Editing a minibinder against an Aureispira FeoA-like domain

The target is the ferrous iron transporter FeoA-like domain-containing protein from Aureispira.

Target sequence: MVLTDLNVGEKAIIENFNNPQVELVMTDMGCPLGTTIELYHKTLSNGPISIKTASGNLLAIRSNEAKNLTIRKQ

Starting binder: NAVVYFAASKLDMSDEEKAFVFELINEGFGVDEEYQKSKKKSKKKKKKALKKLRKIRKKIERKASKYPEPIIEDLLEFVDEVLEDIAQ

Structure prediction before any mutation:
């Protein structure tokens, strides 16, 4: 499943990045492969979403780029 | 395409910069959340939400010279994407 399939309050582990540029940026932000994230905010359709990292940081992500994160729901 | 990321610990931001980014992201998502709860109530609720987002945008623009350009650009893009999503 991809990050945009996750519901608010659900936690997941990042299993893959489907875009090398997204992988580079997410890794730089402390979210490499294997890290746990929580979906924090979700817009109605195609607006940005946010995740909370294990360290408690908030990341706002474009919906189109969030589709490039393959996750496993916990 | 650019991915919008706001991680205070990763951008070597000052405490003031971190607080500003966090405030604006929460304000923008807060407007969206309030609008989603009132979806059936119409054009009036939509116009109110858009007005609030434009005020947030003006706040960012007013502060633009005080913060690094990448932070301001990311915040403006974030607010504009929330605004566009509601305006549909």
């Amino acid at each position: 499943m991809v990050l945009t399939d996750l519901n608010v309050g659900e936690k997941a582990i990042i299993e893959n990045f489907n875009n090398p540029q997204v992988e580079l940026v997410m890794t730089d932000m402390g979210c490499p492969l294997g890290t746990t994230i929580e979906l924090y905010h979700k817009t109605l359709s195609n607006g940005p979403i946010s995740i909370k990292t294990a360290s408690g940081n908030l990341l706002a992500i474009r919906s189109n780029e969030a589709k490039n994160l393959t996750i496993r729901k916990q | 395409n650019a991915v919008v990321y706001f991680a205070a610990s990763k951008l070597d931001m000052s405490d003031e910069e971190k607080a500003f980014v966090f405030e604006l992201i929460n304000e923008g998502f807060g407007v969206d959340e309030e609008y989603q709860k009132s979806k059936k109530k119409s054009k009036k609720k939509k116009k109110k939400a858009l007005k609030k987002l434009r005020k947030i945008r003006k706040k960012i623009e007013r502060k633009a010279s005080k913060y690094p350009e990448p932070i301001i650009e990311d915040l403006l893009e974030f607010v504009d994407e929330v605004l566009e999503d509601i305006a549909q």

All structures and binding outcomes here are computed predictions, and none has been measured.

Problem: The starting binder is our current lead. Is its D85->Y edit bad news for binding?

Solution: Yes, predicted binding suffers badly. In the binder's third helix, D85 hydrogen-bonds to target S45 and the backbone of N46 and G47. The mutant cannot be placed reliably on the target. That loop probably suits a compact carboxylate, which can accept several hydrogen bonds, better than a bulky ring.

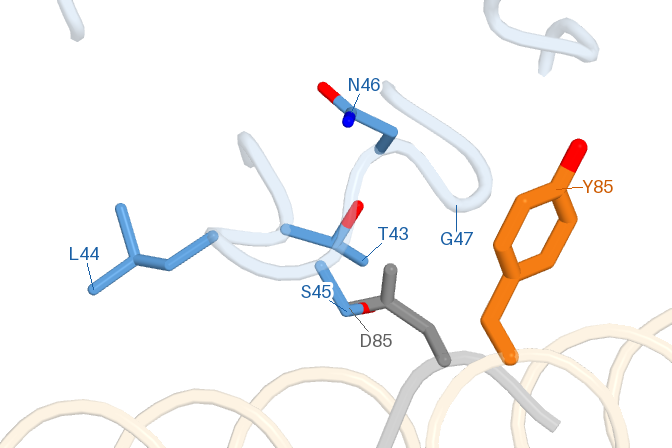
D85->Y beside target T43 to G47, with the old side chain gray, the new one orange and target residues blue. Here and below, any dashes link polar atoms that lie close in one sampled model; the text follows the consensus of the predictions, so the two can differ.

Problem: What is the net effect of V3->I, Y5->T and E81->Y together?

Solution: A large predicted loss. Binder V3 has no lasting contact, Y5 makes a backbone hydrogen bond with target A60, and E81 touches target P48 and forms a salt bridge with R62. No dependable binding arrangement emerges for the mutant. Tyrosine cannot supply that bridge, but no single edit can be blamed.

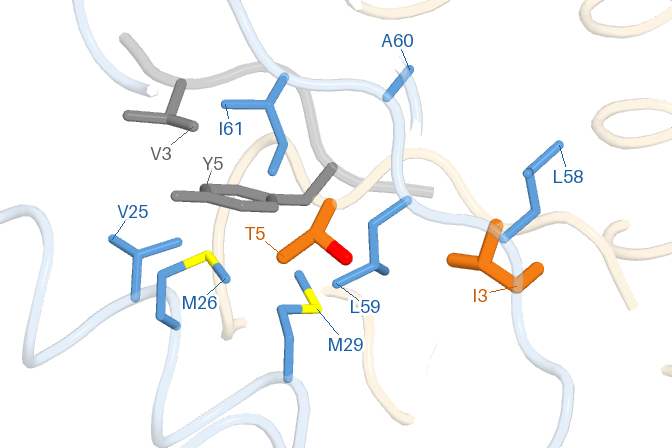
Y5->T and V3->I, laid onto the earlier pose, near target V25, M29 and L58 to I61.

Problem: Does V82->T leave binding better or worse than in the current lead?

Solution: Worse, by prediction. V82, in the binder's third helix, rests against target P48, whereas threonine only grazes it. Trading a methyl for a hydroxyl probably spoils a small hydrophobic contact.

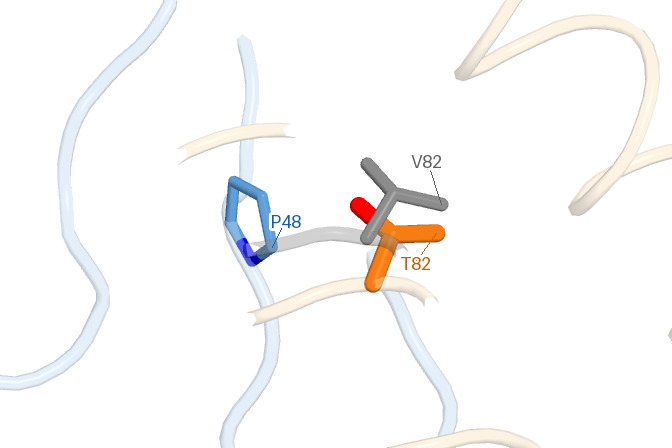
V82->T beside target P48.

Problem: Is F78->H with D85->E bad news?

Solution: No, the predicted news is neutral, and the lead stays. The binder shifts. Its residue 78 leaves target P48 to touch T43, L44 and G47 and hydrogen-bond to S45, while E85 has no stable partner. Binder Q36 loses its contacts and E77 its salt bridge, but L11 gains target L24. Gains and losses may cancel.

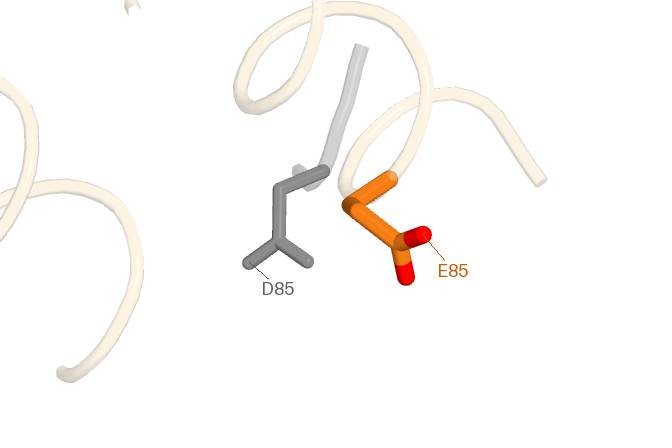
D85->E, with the old binder laid onto the new pose and no target residue close enough to draw.

Problem: What is the net effect of E33->D with Q36->R?

Solution: A net loss in predicted binding. Both sit in the binder's first helix. Residue 33 only brushes target H41 either way. Arginine keeps Q36's contact with target L44 but not its hydrogen bond to the K42 backbone, a plausible though unisolated cause.

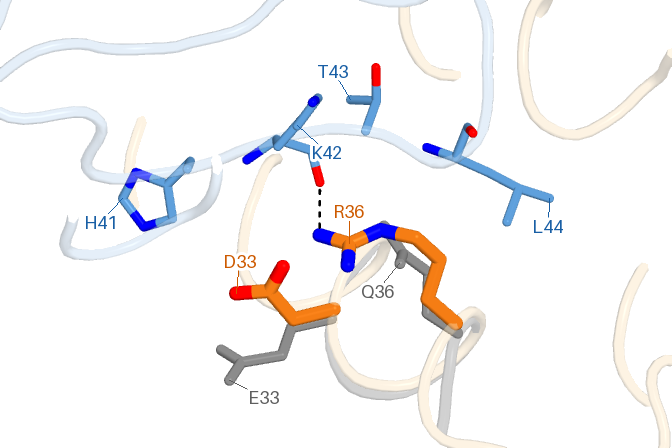
Q36->R and E33->D near target H41 to L44.

Problem: Does F6->A with A8->P leave binding better or worse?

Solution: Better, by prediction, and this mutant becomes the current lead. In the binder's N-terminal loop, residue 6 gives up target A60, while P8 reaches M29, which alanine did not. Binder V3 gains target V22 and V25 and a backbone hydrogen bond with R62. Losing a ring and adding a rigid proline may help the loop settle, though the credit cannot be divided.

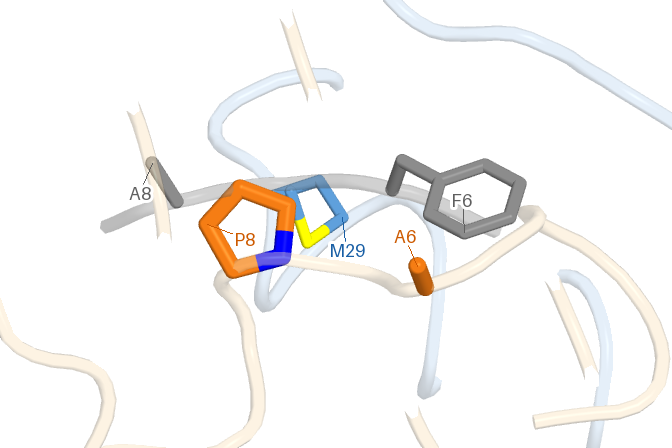
F6->A and A8->P near target M29, with the old binder laid onto the new pose.

Problem: Is D85->S bad news for binding?

Solution: Yes, modelled binding suffers. In the current lead, D85 hydrogen-bonds to the target backbone from L44 through G47. Serine merely touches S45. Being small and polar is apparently not enough, and aspartate's reach and two oxygens probably matter.

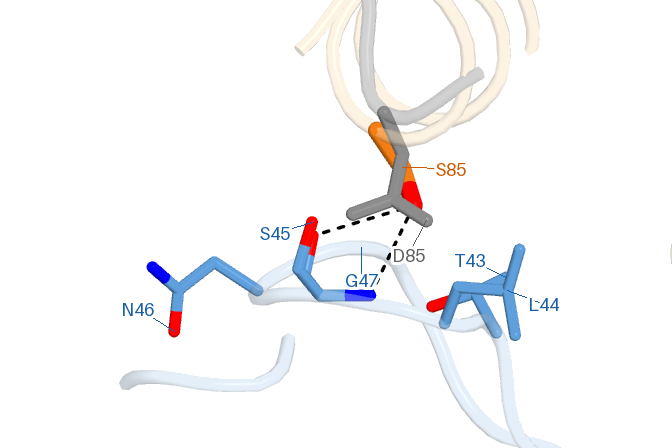
D85->S beside target T43 to G47.

Problem: What is the net effect of E77->P?

Solution: A predicted loss. Binder E77 forms a salt bridge with target R62, while proline makes no lasting contact. Binder E81 picks up a bridge to R62, seemingly without making up the difference. Proline may also disturb the third helix, since it lacks a backbone NH.

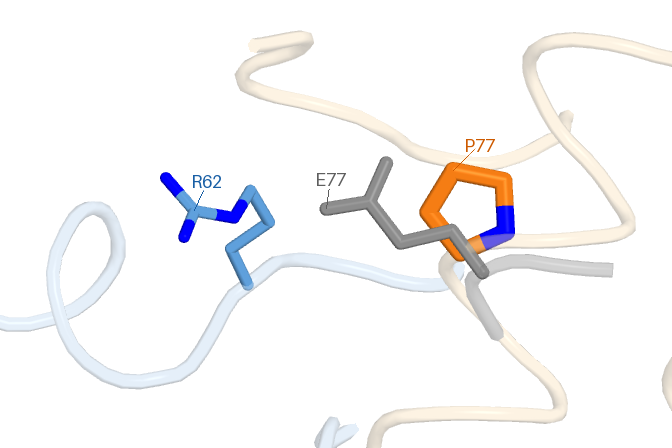
E77->P near target R62.

Problem: Does S9->A leave binding better or worse?

Solution: Worse, the prediction says. Binder S9 lies against target D28 and M29, and alanine holds neither. Binder V4 and F22 also lose target L59 and L58, so the hydroxyl may help position the N-terminal loop.

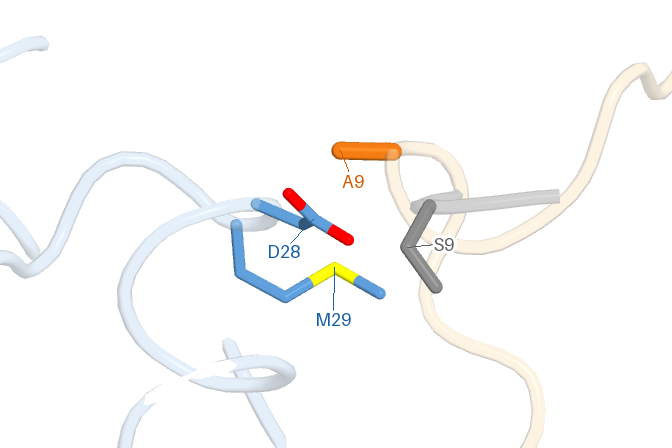
S9->A near target D28 and M29.

Problem: Is E81->D bad news for binding?

Solution: No, good news: predicted binding rises, and this mutant becomes the current lead. Both acids lie against target P48, so the contacts do not explain the gain. Aspartate keeps the charge on a shorter, less flexible side chain, which might suit a spot near target R62.

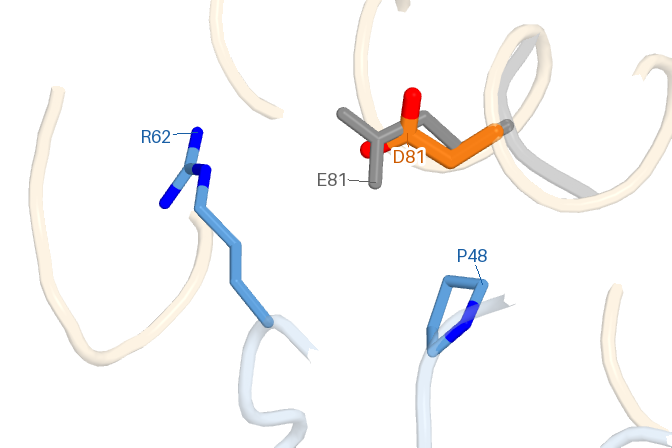
E81->D beside target P48 and R62.

Problem: What is the net effect of N1->S, Y5->F and F22->L?

Solution: A net loss in computed binding. Binder residue 1 goes from skimming target R62 to hydrogen-bonding it through the backbone. F5 retains Y5's contacts with target P48, A60, I61 and R62. In the first helix, L22 scarcely reaches target L58, which F22 lay against. That thinner contact may contribute, but the edits are not separated here.

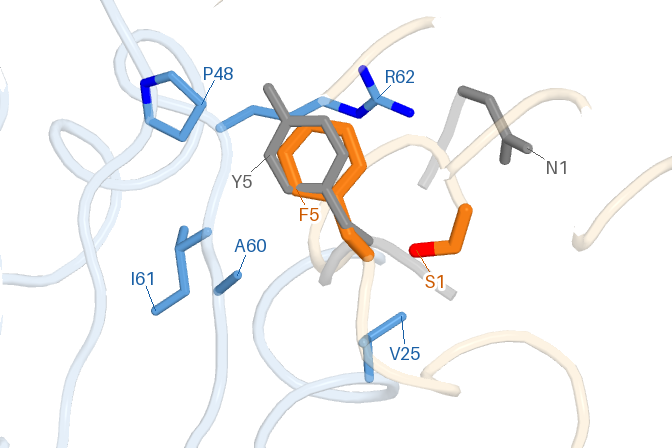
Y5->F and N1->S near target V25, P48 and A60 to R62.

Problem: Does Y5->F alone leave binding better or worse?

Solution: Much worse, by prediction. F5 keeps the backbone hydrogen bond with target A60 and still touches I61, but no longer nestles against P48, A60 or R62. The salt bridge to R62 passes from binder D74 to D81. The hydroxyl may help seat the ring, although phenylalanine kept those contacts in the previous mutant, so its neighbours seem to matter too.

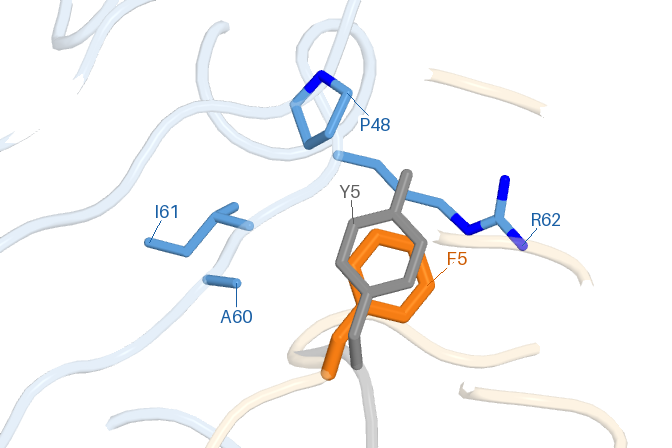
Y5->F beside target P48 and A60 to R62.

Problem: Is F29->W bad news for binding?

Solution: Yes, predicted binding falls sharply. F29, in the binder's first helix, sits against target H41, P48, I49 and S50. Tryptophan keeps all four and adds T43, which binder D32 loses. The contacts alone do not explain such a drop, but the larger ring may crowd the site.

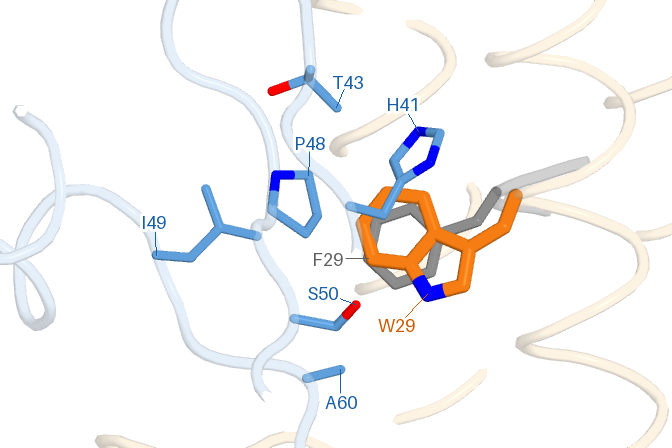
F29->W among target H41, T43, P48, I49, S50 and A60.

Problem: What is the net effect of I25->H, D32->L and E77->D?

Solution: No net effect is predicted, and the lead stays. Binder H25 keeps isoleucine's contact with target A60, hydrogen-bonds to its backbone and adds L59. L32 forfeits aspartate's hydrogen bond to target H41, while D77 preserves the salt bridge with R62. One polar contact may offset the other.

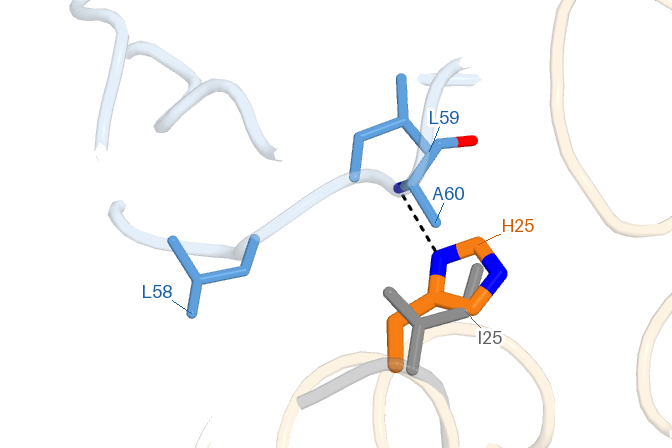
I25->H near target L58 to A60, with the old binder laid onto the new pose.

Problem: Do A2->Q, V4->K and K10->Y leave binding better or worse?

Solution: Better, by prediction, and all three enter the current lead. The binder shifts, and residue 2 grazes target L58 instead of R62 and E65. Where V4 touched target L59, K4 touches M29 and makes backbone hydrogen bonds with L58 and A60. Y10 covers target V25 and M29, where lysine had no steady partner, and binder V3 moves onto L58 to A60. Strand-like pairing and added hydrophobic cover probably help, though no edit is isolated.

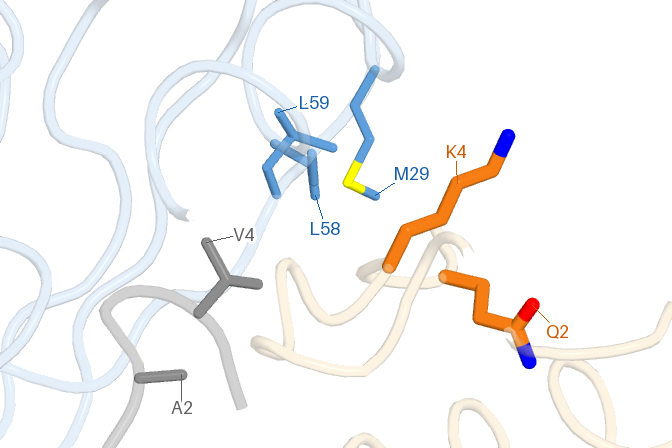
V4->K and A2->Q near target M29, L58 and L59, with the old binder laid onto the new pose.

Problem: Is K4->R bad news for binding?

Solution: No, predicted binding is about equal, and lysine stays. Arginine keeps the same contacts, adding target L59 and a hydrogen bond to the M29 backbone. The shared backbone pairing with L58 and A60 may matter more than the side chain's tip.

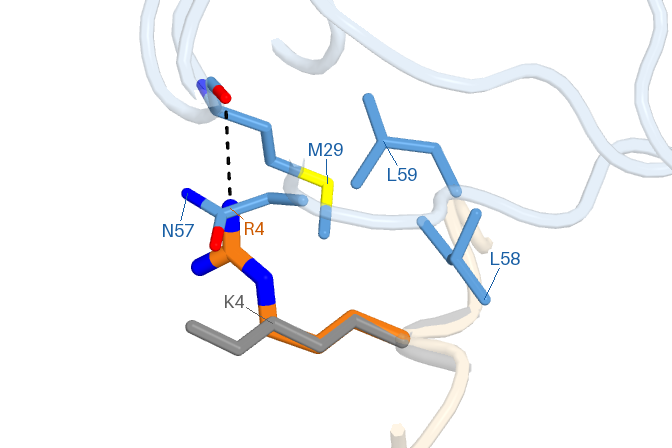
K4->R near target M29 and N57 to L59.

Problem: What is the net effect of F29->I, Q36->L and D85->I?

Solution: A predicted loss. Binder I29 retains only a faint touch on target S50 and A60 from phenylalanine's broad contact. L36 and I85 still meet the target but lose their hydrogen bonds to the backbone of K42 and of L44 to G47, which hydrocarbon side chains cannot make. Any of these losses could contribute.

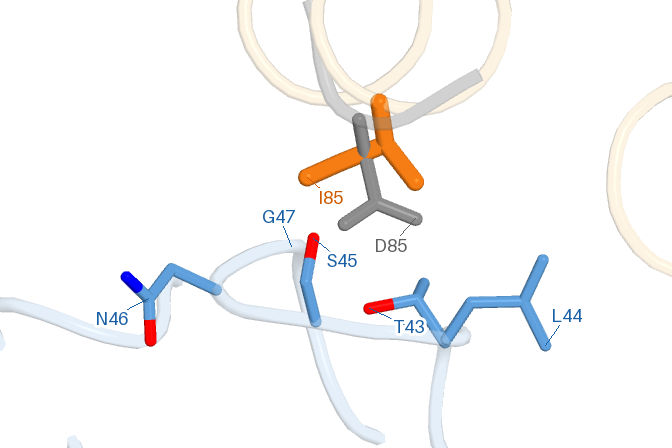
D85->I beside target T43 to G47.

The best design carries F6->A, A8->P, E81->D, A2->Q, V4->K and K10->Y, and is predicted to bind far better than the start, with a confidently modelled interface.

Final binder: NQVKYAAPSYLDMSDEEKAFVFELINEGFGVDEEYQKSKKKSKKKKKKALKKLRKIRKKIERKASKYPEPIIEDLLEFVDDVLEDIAQ

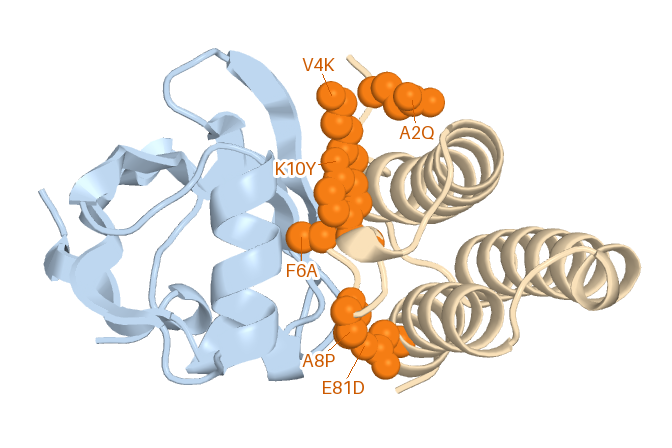
The final complex, with the target pale blue, the binder pale orange and side chains that differ from the start as orange spheres.

What does this target want? The predictions favor an N-terminal loop that pairs its backbone with target L58 and A60, through binder K4 and A6 in the final design, while Y10 and L11 cover the target helix around V25. Lysine and arginine serve about equally at binder position 4. Serine at 9 and tyrosine at 5 were both favored when tested alone, before the loop shifted.

Around target P48, the predictions favor nonpolar side chains of the right size: phenylalanine at binder 29 and valine at 82, with F78 alongside. Around that patch they favor polar partners: aspartate at 85 for the backbone of target L44 to G47, probably glutamine at 36 for the K42 backbone, and acids at 77 and 81 for R62, with aspartate preferred at 81. They argue against enlarging F29, making residue 82 polar, putting proline at 77, or giving up D85's hydrogen bonds with nothing in return.